# Mutating a minibinder against a cyanobacterial acyl-CoA thioesterase

The site on this acyl-CoA thioesterase from Cyanobacteriota posed a mixed chemical problem. An exposed β-strand offered backbone groups for hydrogen bonding, while the neighbouring helix and loops presented aliphatic, aromatic and charged side chains close together. A binder had to cover the nonpolar surface without stranding polar groups away from water and without partners.

Target sequence: MPETVTEQQHQRPWQIERAVLPQHTDHAGVMWHGSYLAWLEEARVEALRRAGLAYSDLSERGLELPVISLKIDYRQALLHGETVRVESWVLPQKGVKLPWRSAFLKANGSVAAEAHVELVLVDLSQGPGQRRLLRKAPEDLLQALEHLKKGPRQDSKAAQ

Starting minibinder, 80 residues: GPELLASIEPENMAVEFYKEGDEVLVKIVRYEPEEGVPLKDRKVIEVVEAPFKELSEKDKEQVKFLAKFLGPWLQELLDQ

This is the structural model for those sequences.
Amino acid sequence: MPETVTEQQHQRPWQIERAVLPQHTDHAGVMWHGSYLAWLEEARVEALRRAGLAYSDLSERGLELPVISLKIDYRQALLHGETVRVESWVLPQKGVKLPWRSAFLKANGSVAAEAHVELVLVDLSQGPGQRRLLRKAPEDLLQALEHLKKGPRQDSKAAQ
Amino acid sequence: GPELLASIEPENMAVEFYKEGDEVLVKIVRYEPEEGVPLKDRKVIEVVEAPFKELSEKDKEQVKFLAKFLGPWLQELLDQ
Repeated sequence: MPETVTEQQHQRPWQIERAVLPQHTDHAGVMWHGSYLAWLEEARVEALRRAGLAYSDLSERGLELPVISLKIDYRQALLHGETVRVESWVLPQKGVKLPWRSAFLKANGSVAAEAHVELVLVDLSQGPGQRRLLRKAPEDLLQALEHLKKGPRQDSKAAQ
Repeated sequence: GPELLASIEPENMAVEFYKEGDEVLVKIVRYEPEEGVPLKDRKVIEVVEAPFKELSEKDKEQVKFLAKFLGPWLQELLDQ
């Protein structure tokens, strides 16, 4: 078995933190699935921006990074008033697919939900009706993709 | 058969989008709520399979909402 698991064990997650507000909940004060979807998107946007793959940068190059699969495992309800950390990891590419994992963590560290998202890179340079899946990212984006897979830099005043 | 374009599994449901010729076929499966049980193991309470344009207005609205989280390419296909 390859030892790529060791590299993933050193990976720090990308993260965002959000409070569950009434707008995120149903009539019973329970966070509804639309809020999970929105927070997953926000988590991805922030991580991509920090890694140098902002959607605006991709768009300027005629590229798009759509989601082709999204699944959520709901374990515990999230309620109005809770603070939630969304932690995300980008896994090694599988063919044309870039796997993305997220966990929704309660303040006590328990996992309320887990998500598995698959992204693909699409080239739009041939015109609006011509979308081409890319098996390999352009050379100048490879470093940013590797940063995304490794996670954010360690938070250290000496490293900054 | 038809080419699977994308899928999304929000709470208690699964939606799949397929391309067949010039149409987008949508399969919606709704499941009985059951905390802690994977969707594949739950009781199915409704299945809708139809071209997007033939869905009820309620189902169209829900499918368009979910498609927003999959990307503009799918949204463009649904709007055709």

Nothing was tested at the bench, so every structure and every effect on binding here is a model's prediction.

In the starting complex, the binder's first strand paired with the target through backbone hydrogen bonds from binder S7 and E9 to the target strand carrying I68 and L70. Binder I8 rested against target L37 and L70, and binder P10 and E11 met target H33. The binder's first helix presented F65, F69 and L70, and its second helix reached target E64, P66 and R131. Each candidate was built on the current lead, the best design so far, and compared with it.

## S7V/P38K

The double mutation S7V/P38K outperformed the starting design in silico. At binder position 7, in the first strand, valine kept the backbone hydrogen bonds that serine had made with target I68 and L70. Position 38 lay in a binder loop and had no lasting contact with the target as either proline or lysine.

Valine favors β structure and may have steadied the pairing strand, but the contacts did not explain the gain, and neither mutation could be credited alone. Both were carried forward in the current lead.

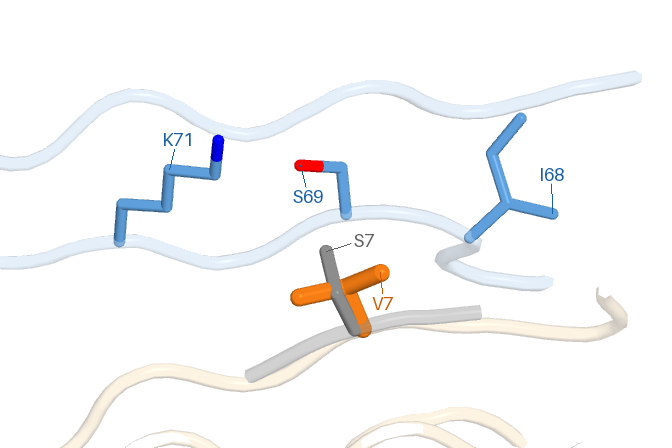
Binder mutation S7V, with the old side chain in gray, the new one in orange, and target I68, S69 and K71 in blue. Here and below, any dashes link polar atoms that lie close in one sampled model; the text follows the consensus of the predictions, so the two can differ.

## V7Y

V7Y was expected to hurt binding severely. Tyrosine preserved the backbone pairing with target I68 and L70 and even added packing against target K71, so no lost contact accounted for the result. Possibly the large ring was harder to accommodate beside the paired strands than a compact, β-branched side chain. The current lead kept V7.

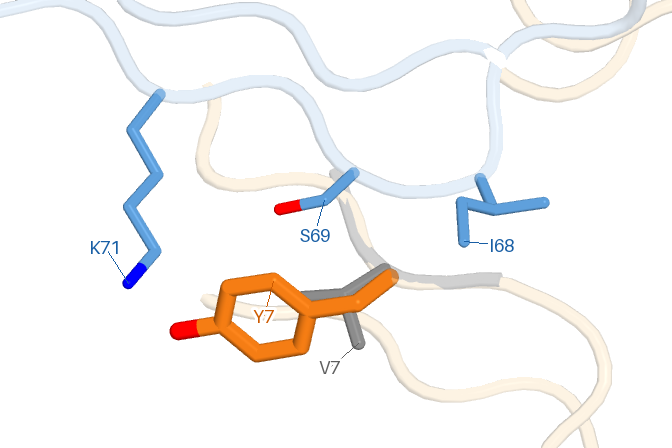
Binder mutation V7Y beside target I68, S69 and K71.

## K38I

With K38I, the candidate underperformed the current lead by a wide margin in silico. Neither side chain at this loop position engaged the target consistently, which left the drop unexplained by contacts. An exposed loop may simply have been better served by a flexible, charged residue than by a branched hydrophobe. K38 stayed.

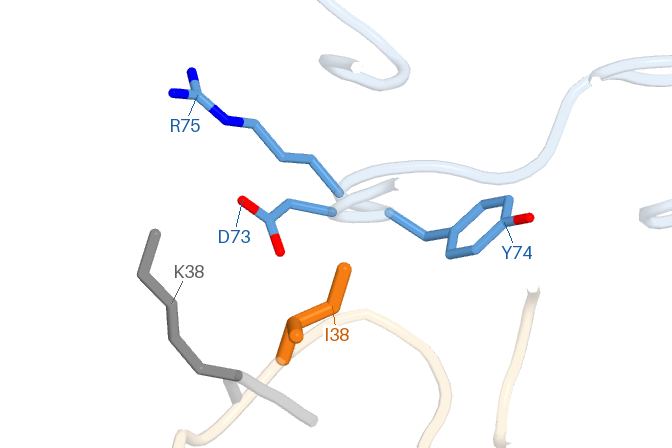
Binder mutation K38I near target D73, Y74 and R75, with the old binder laid onto the new pose.

## E9K

The charge reversal E9K underperformed in silico. In the current lead, this strand glutamate hydrogen-bonded through its backbone to target L70, lay against target K71 and formed a salt bridge with it. Lysine retained the packing and extended the backbone pairing to target I72, but the salt bridge disappeared. Placing like charges together probably cost more than the added pairing returned, at least with the rest of the binder unchanged. The mutation was dropped.

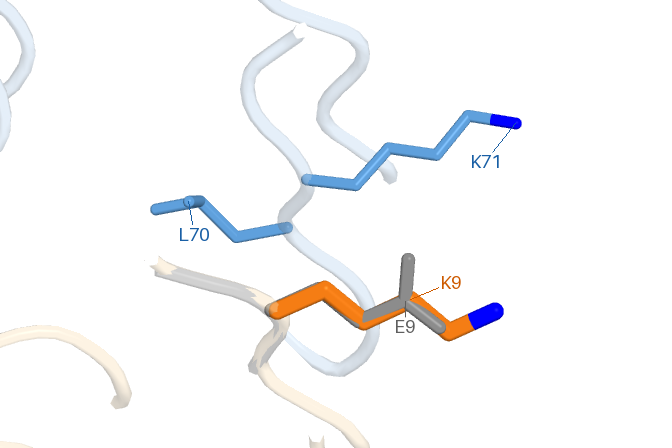
Binder mutation E9K with target L70 and K71.

## L66S/F69S

L66S/F69S, both in the binder's first helix, was expected to hurt greatly. Binder F69 had covered target L37 and A38, whereas L66 had only grazed target H33 and L37. With the serines in place, the binder could not be positioned reliably on the target. Small polar side chains presumably left the nonpolar patch uncovered and may also have weakened the helix, though each mutation's share was unknown. Neither was kept.

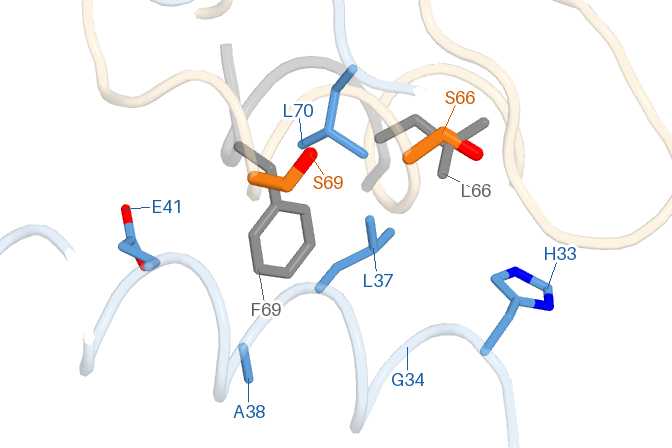
Binder mutations L66S/F69S laid onto the earlier design's pose, near target H33, G34, L37, A38, E41 and L70.

## A6K/I8L

The strand candidate A6K/I8L underperformed heavily in silico. Binder A6 had sat against target I68, and I8 against target L37 and L70, but the variant gave no trustworthy pose from which to read new contacts. A long, charged lysine may have suited target I68 poorly, or leucine may have lacked the shape and strand preference of isoleucine. The pair could not separate these explanations, and the current lead was unchanged.

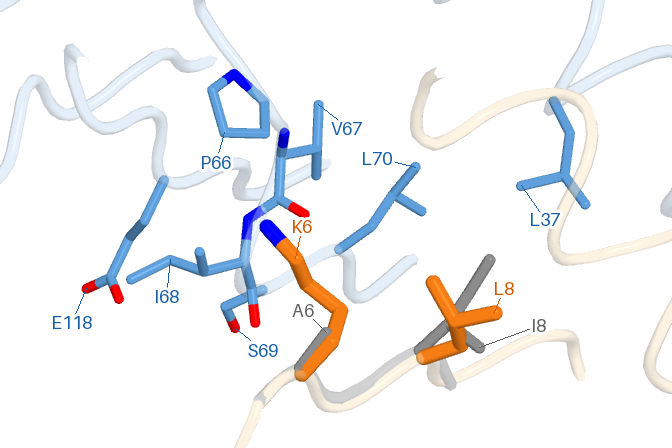
Binder mutations A6K/I8L laid onto the earlier design's pose, among target residues including L37, V67, I68 and L70.

## P10A

P10A performed about the same as the current lead in silico. Proline, at the end of the binder's first strand, had packed against target H33. Alanine only brushed target H33, L37 and Y74, and neighbouring binder E11 stopped packing against Y74. The proline ring thus appeared dispensable, although a methyl group offered no advantage in its place. P10 was retained.

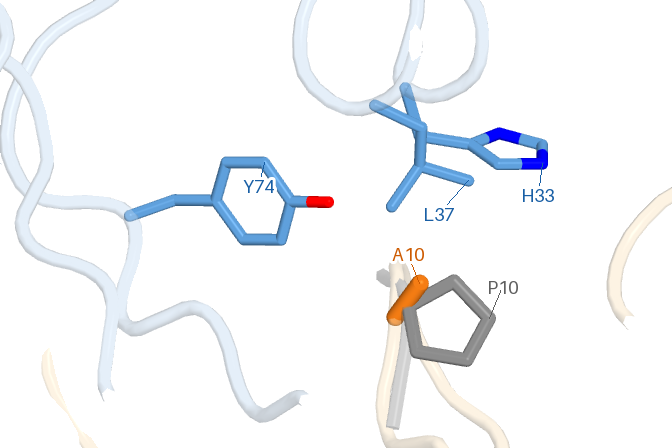
Binder mutation P10A with target H33, L37 and Y74.

## F69Y/Q75I

F69Y/Q75I was expected neither to help nor to hurt appreciably. Tyrosine preserved the contacts of binder F69 with target L37 and A38 and also reached target E41. Binder position 75, in the second helix, made no stable target contact before or after, while binder P72 lost its packing against target E64. An added hydroxyl on the ring seemed tolerable, although offsetting effects of the two mutations could not be excluded. The pair was not adopted.

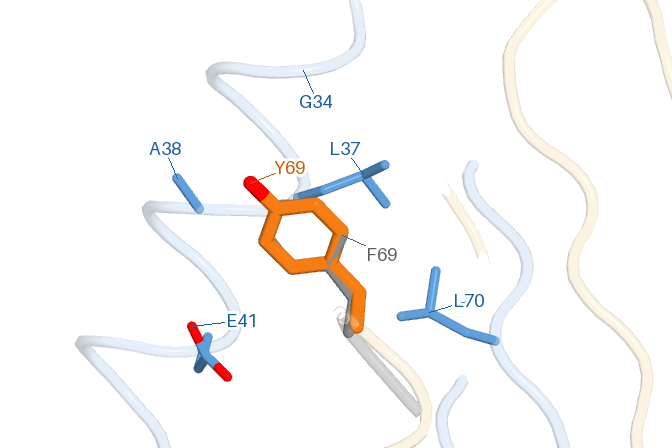
Binder mutation F69Y beside target G34, L37, A38, E41 and L70.

## F69I

F69I underperformed sharply in silico. The phenyl ring had lain across target L37 and A38, and with isoleucine the binder's placement became uncertain. Alongside the serine and tyrosine candidates, this suggested that hydrophobicity alone was insufficient and that the position needed the reach and flat face of an aromatic ring. The current lead kept F69.

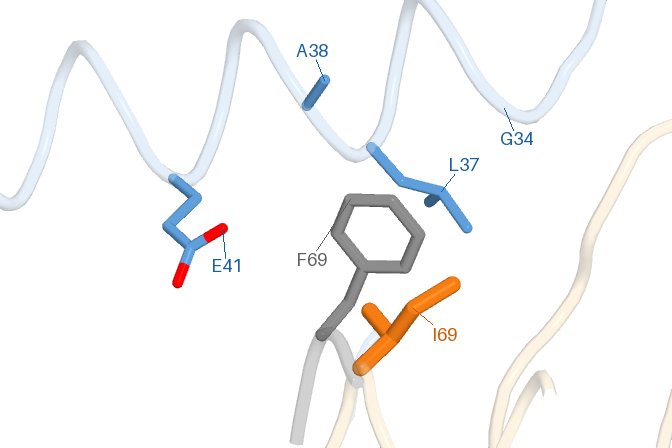
Binder mutation F69I with target G34, L37, A38 and E41.

## E9K/E11S

Combining two mutations as E9K/E11S left the candidate roughly level with the current lead in silico. Binder K9 again gave up the salt bridge to target K71 and gained backbone pairing with target I72. In the adjoining loop, S11 still touched target H33 but lost the packing and backbone hydrogen bond that E11 had made with target Y74. Binder P10 picked up a backbone hydrogen bond to Y74 instead.

Since E9K alone had underperformed, E11S apparently compensated in this background, perhaps by letting the end of the strand settle differently. Neither mutation was carried forward.

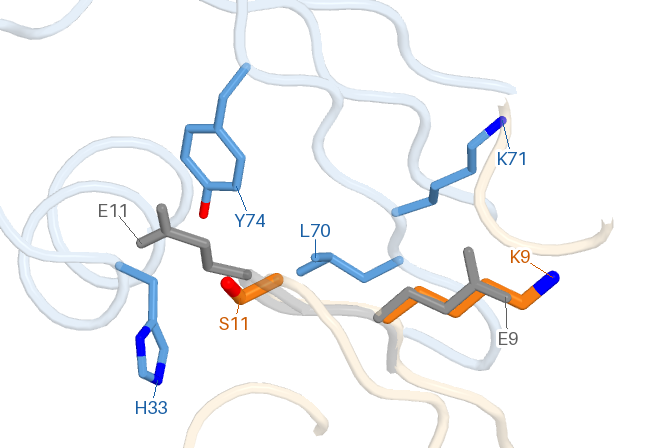
Binder mutations E9K/E11S with target H33, L70, K71 and Y74.

## L70K

L70K, in the binder's first helix, was expected to hurt badly. The leucine had both packed against target V67 and shared a backbone hydrogen bond with it. No dependable arrangement of the complex emerged with lysine. Because lysine has the same backbone groups, the likely trouble was its side chain, which would bring a charge against nonpolar surface. The mutation was discarded.

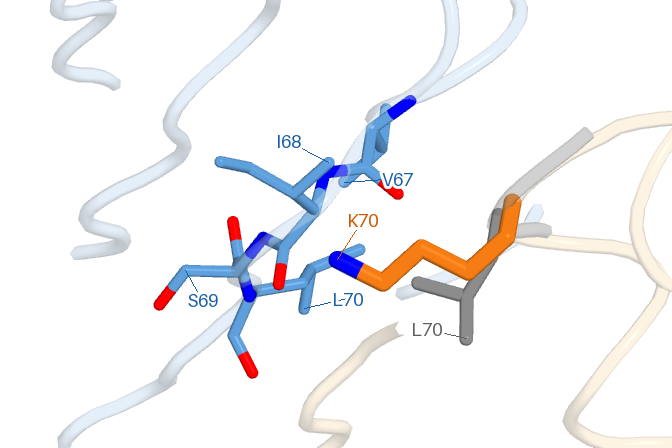
Binder mutation L70K laid onto the earlier design's pose, near target V67, I68, S69 and L70.

## P10V

P10V was expected to help. Where proline had packed only against target H33, valine met target H33, L37 and I72. The gain came even though binder E11 lost its packing against target Y74 and binder P72 lost its own against target E64.

Alanine had made little difference here, so removing proline was probably not the explanation. More plausibly, valine's branched side chain filled a nonpolar space that neither proline nor alanine occupied well. This candidate became the current lead, carrying S7V/P10V/P38K.

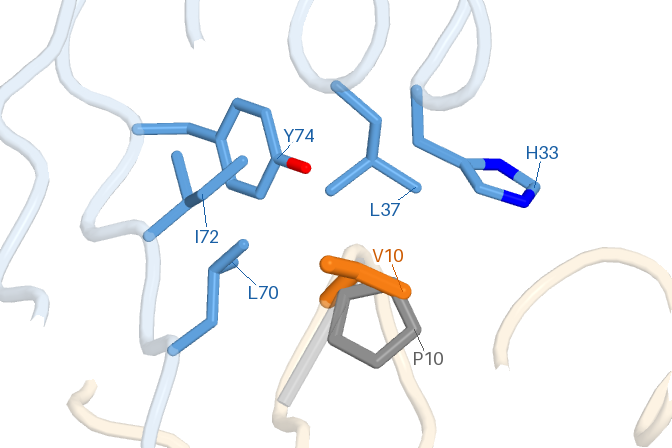
Binder mutation P10V among target H33, L37, L70, I72 and Y74.

## L70Y

In silico, L70Y greatly underperformed the current lead. Binder L70 had held target V67 through both backbone and side chain, and the tyrosine variant could not be placed with confidence. With lysine and tyrosine both disfavored, the position seemed to call for a moderately sized aliphatic group, so leucine remained.

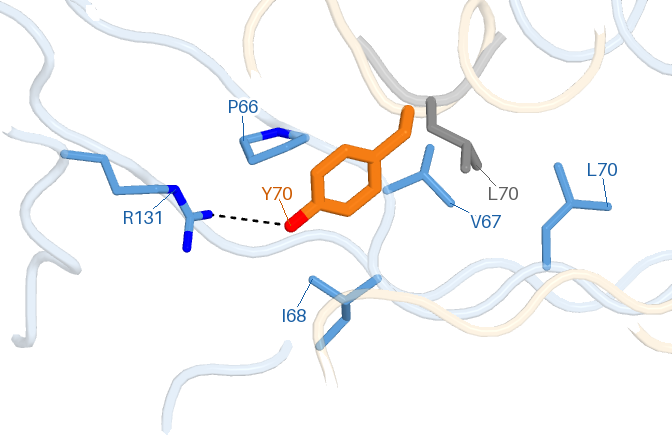
Binder mutation L70Y with target P66, V67, I68, L70 and R131.

## L66Y/W73D

The helical mutations L66Y/W73D were expected to hurt substantially. Binder L66 had made only glancing contact with target H33 and L37, while W73, in the second helix, had leaned on target R131. The variant's binding geometry was unresolved. Aspartate could in principle pair with arginine, but it lacks the broad surface of an indole, and tyrosine may have crowded position 66. Either could have been responsible, and both were dropped.

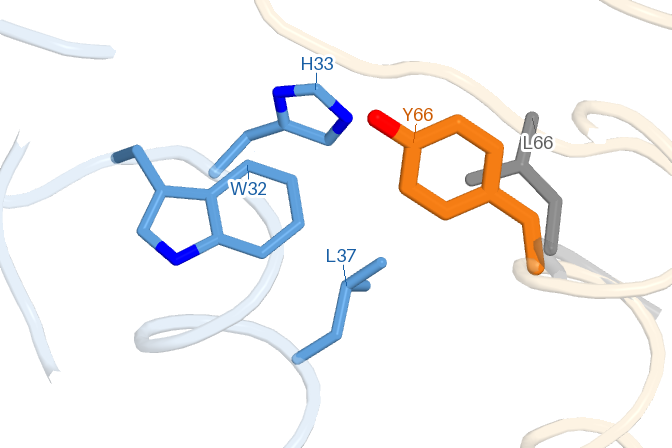
Binder mutation L66Y laid onto the earlier design's pose, near target W32, H33 and L37.

## F65Y/F69L

F65Y/F69L underperformed by a large margin in silico. In the binder's first helix, F65 had rested on target W32 and G34, whereas Y65 packed against target H33 and hydrogen-bonded to it. Binder L69 kept contact with target L37 but no longer reached A38.

Elsewhere, binder L70 gained packing against target L70, but E9 lost its salt bridge to target K71, V10 its contact with target H33, and E11 its backbone hydrogen bond to target Y74. The helix mutations together appeared to disturb the strand's fit, and the new hydrogen bond did not make up for it. Both phenylalanines stayed.

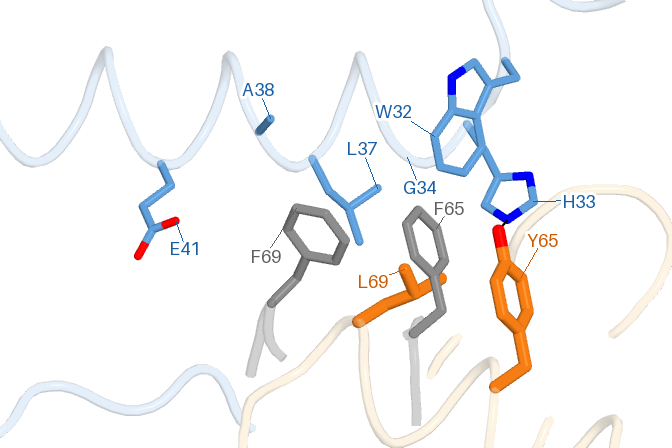
Binder mutations F65Y/F69L with target W32, H33, G34, L37, A38 and E41.

## I8Y

I8Y was expected to hurt a great deal. From the binder's first strand, isoleucine had bridged target L37 and L70, but tyrosine touched only the latter. Binder V10 also lost target L37, and the salt bridge between binder E9 and target K71 broke. The ring was probably too bulky for this space and shifted its neighbours. The current lead kept I8.

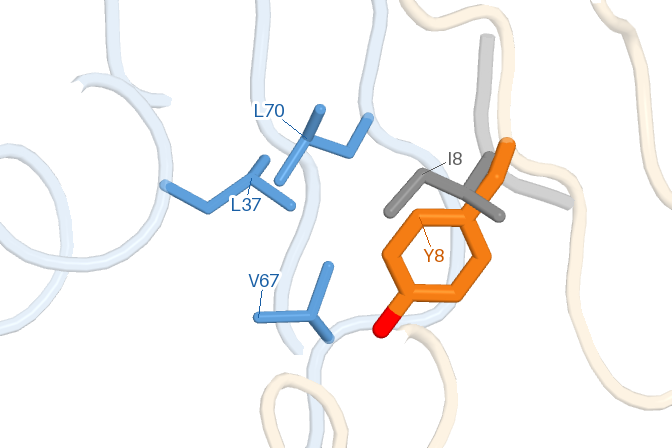
Binder mutation I8Y beside target L37, V67 and L70.

## E35L

The loop mutation E35L outperformed the current lead in silico. Glutamate had made no persistent target contact, whereas leucine lay against target Y74, R75 and Q76. Binder G36 also gained a backbone hydrogen bond with target Y74, and binder K38 began to pack against target D73.

Leucine likely suited the aromatic ring and the methylene groups of these target residues, drawing the loop close enough for its backbone to pair. The mutation was kept.

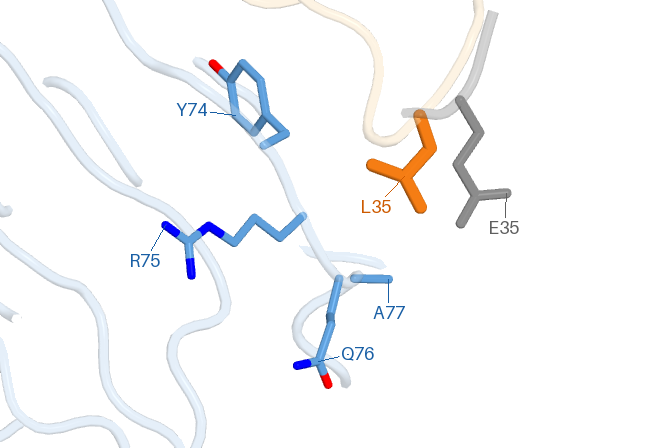
Binder mutation E35L with target Y74, R75, Q76 and A77.

## S7V/P10V/E35L/P38K

The best design overall carried S7V/P10V/E35L/P38K. It far outperformed the starting design in silico, and its interface was predicted with confidence.

Final sequence: GPELLAVIEVENMAVEFYKEGDEVLVKIVRYEPELGVKLKDRKVIEVVEAPFKELSEKDKEQVKFLAKFLGPWLQELLDQ

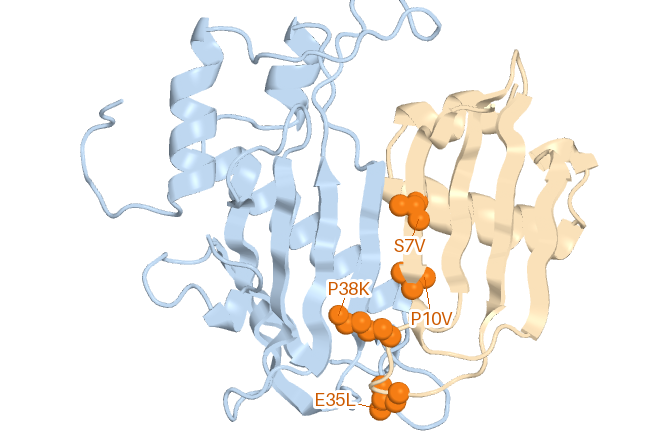
The whole final complex, with the target in pale blue, the binder in pale orange and the side chains that differ from the start as orange spheres.

## What the predictions favored for this target

The predictions favored a binder strand paired with the backbone of target I68, L70 and I72 and furnished with compact nonpolar side chains. Binder A6 sat on target I68, V7 lay along target S69 and K71, and the β-branched I8 and V10 shared target L37. Glutamate was preferred to lysine at binder position 9 unless E11S accompanied the change, although its salt bridge was absent from the final model. Beside the strand, leucine at binder position 35 brought a loop against target D73 to Q76, with G36 supplying a backbone hydrogen bond and K38 additional packing.

On the helical side, the favored design kept F65 over target W32 and G34, an aromatic ring at position 69 over target L37 and A38, leucine at position 70 against target V67, and W73 against target P66 and R131. The case for binder A6, F65, L66 and W73 was less direct, since each was mutated only alongside another residue.

The predictions argued against tyrosine at binder positions 7, 8 and 70, lysine at 70, isoleucine at 38, and loss of the ring at 69. In the modelled complexes, this target was best served by backbone pairing supported by closely fitting aliphatic groups, with the binder's existing aromatic contacts left intact.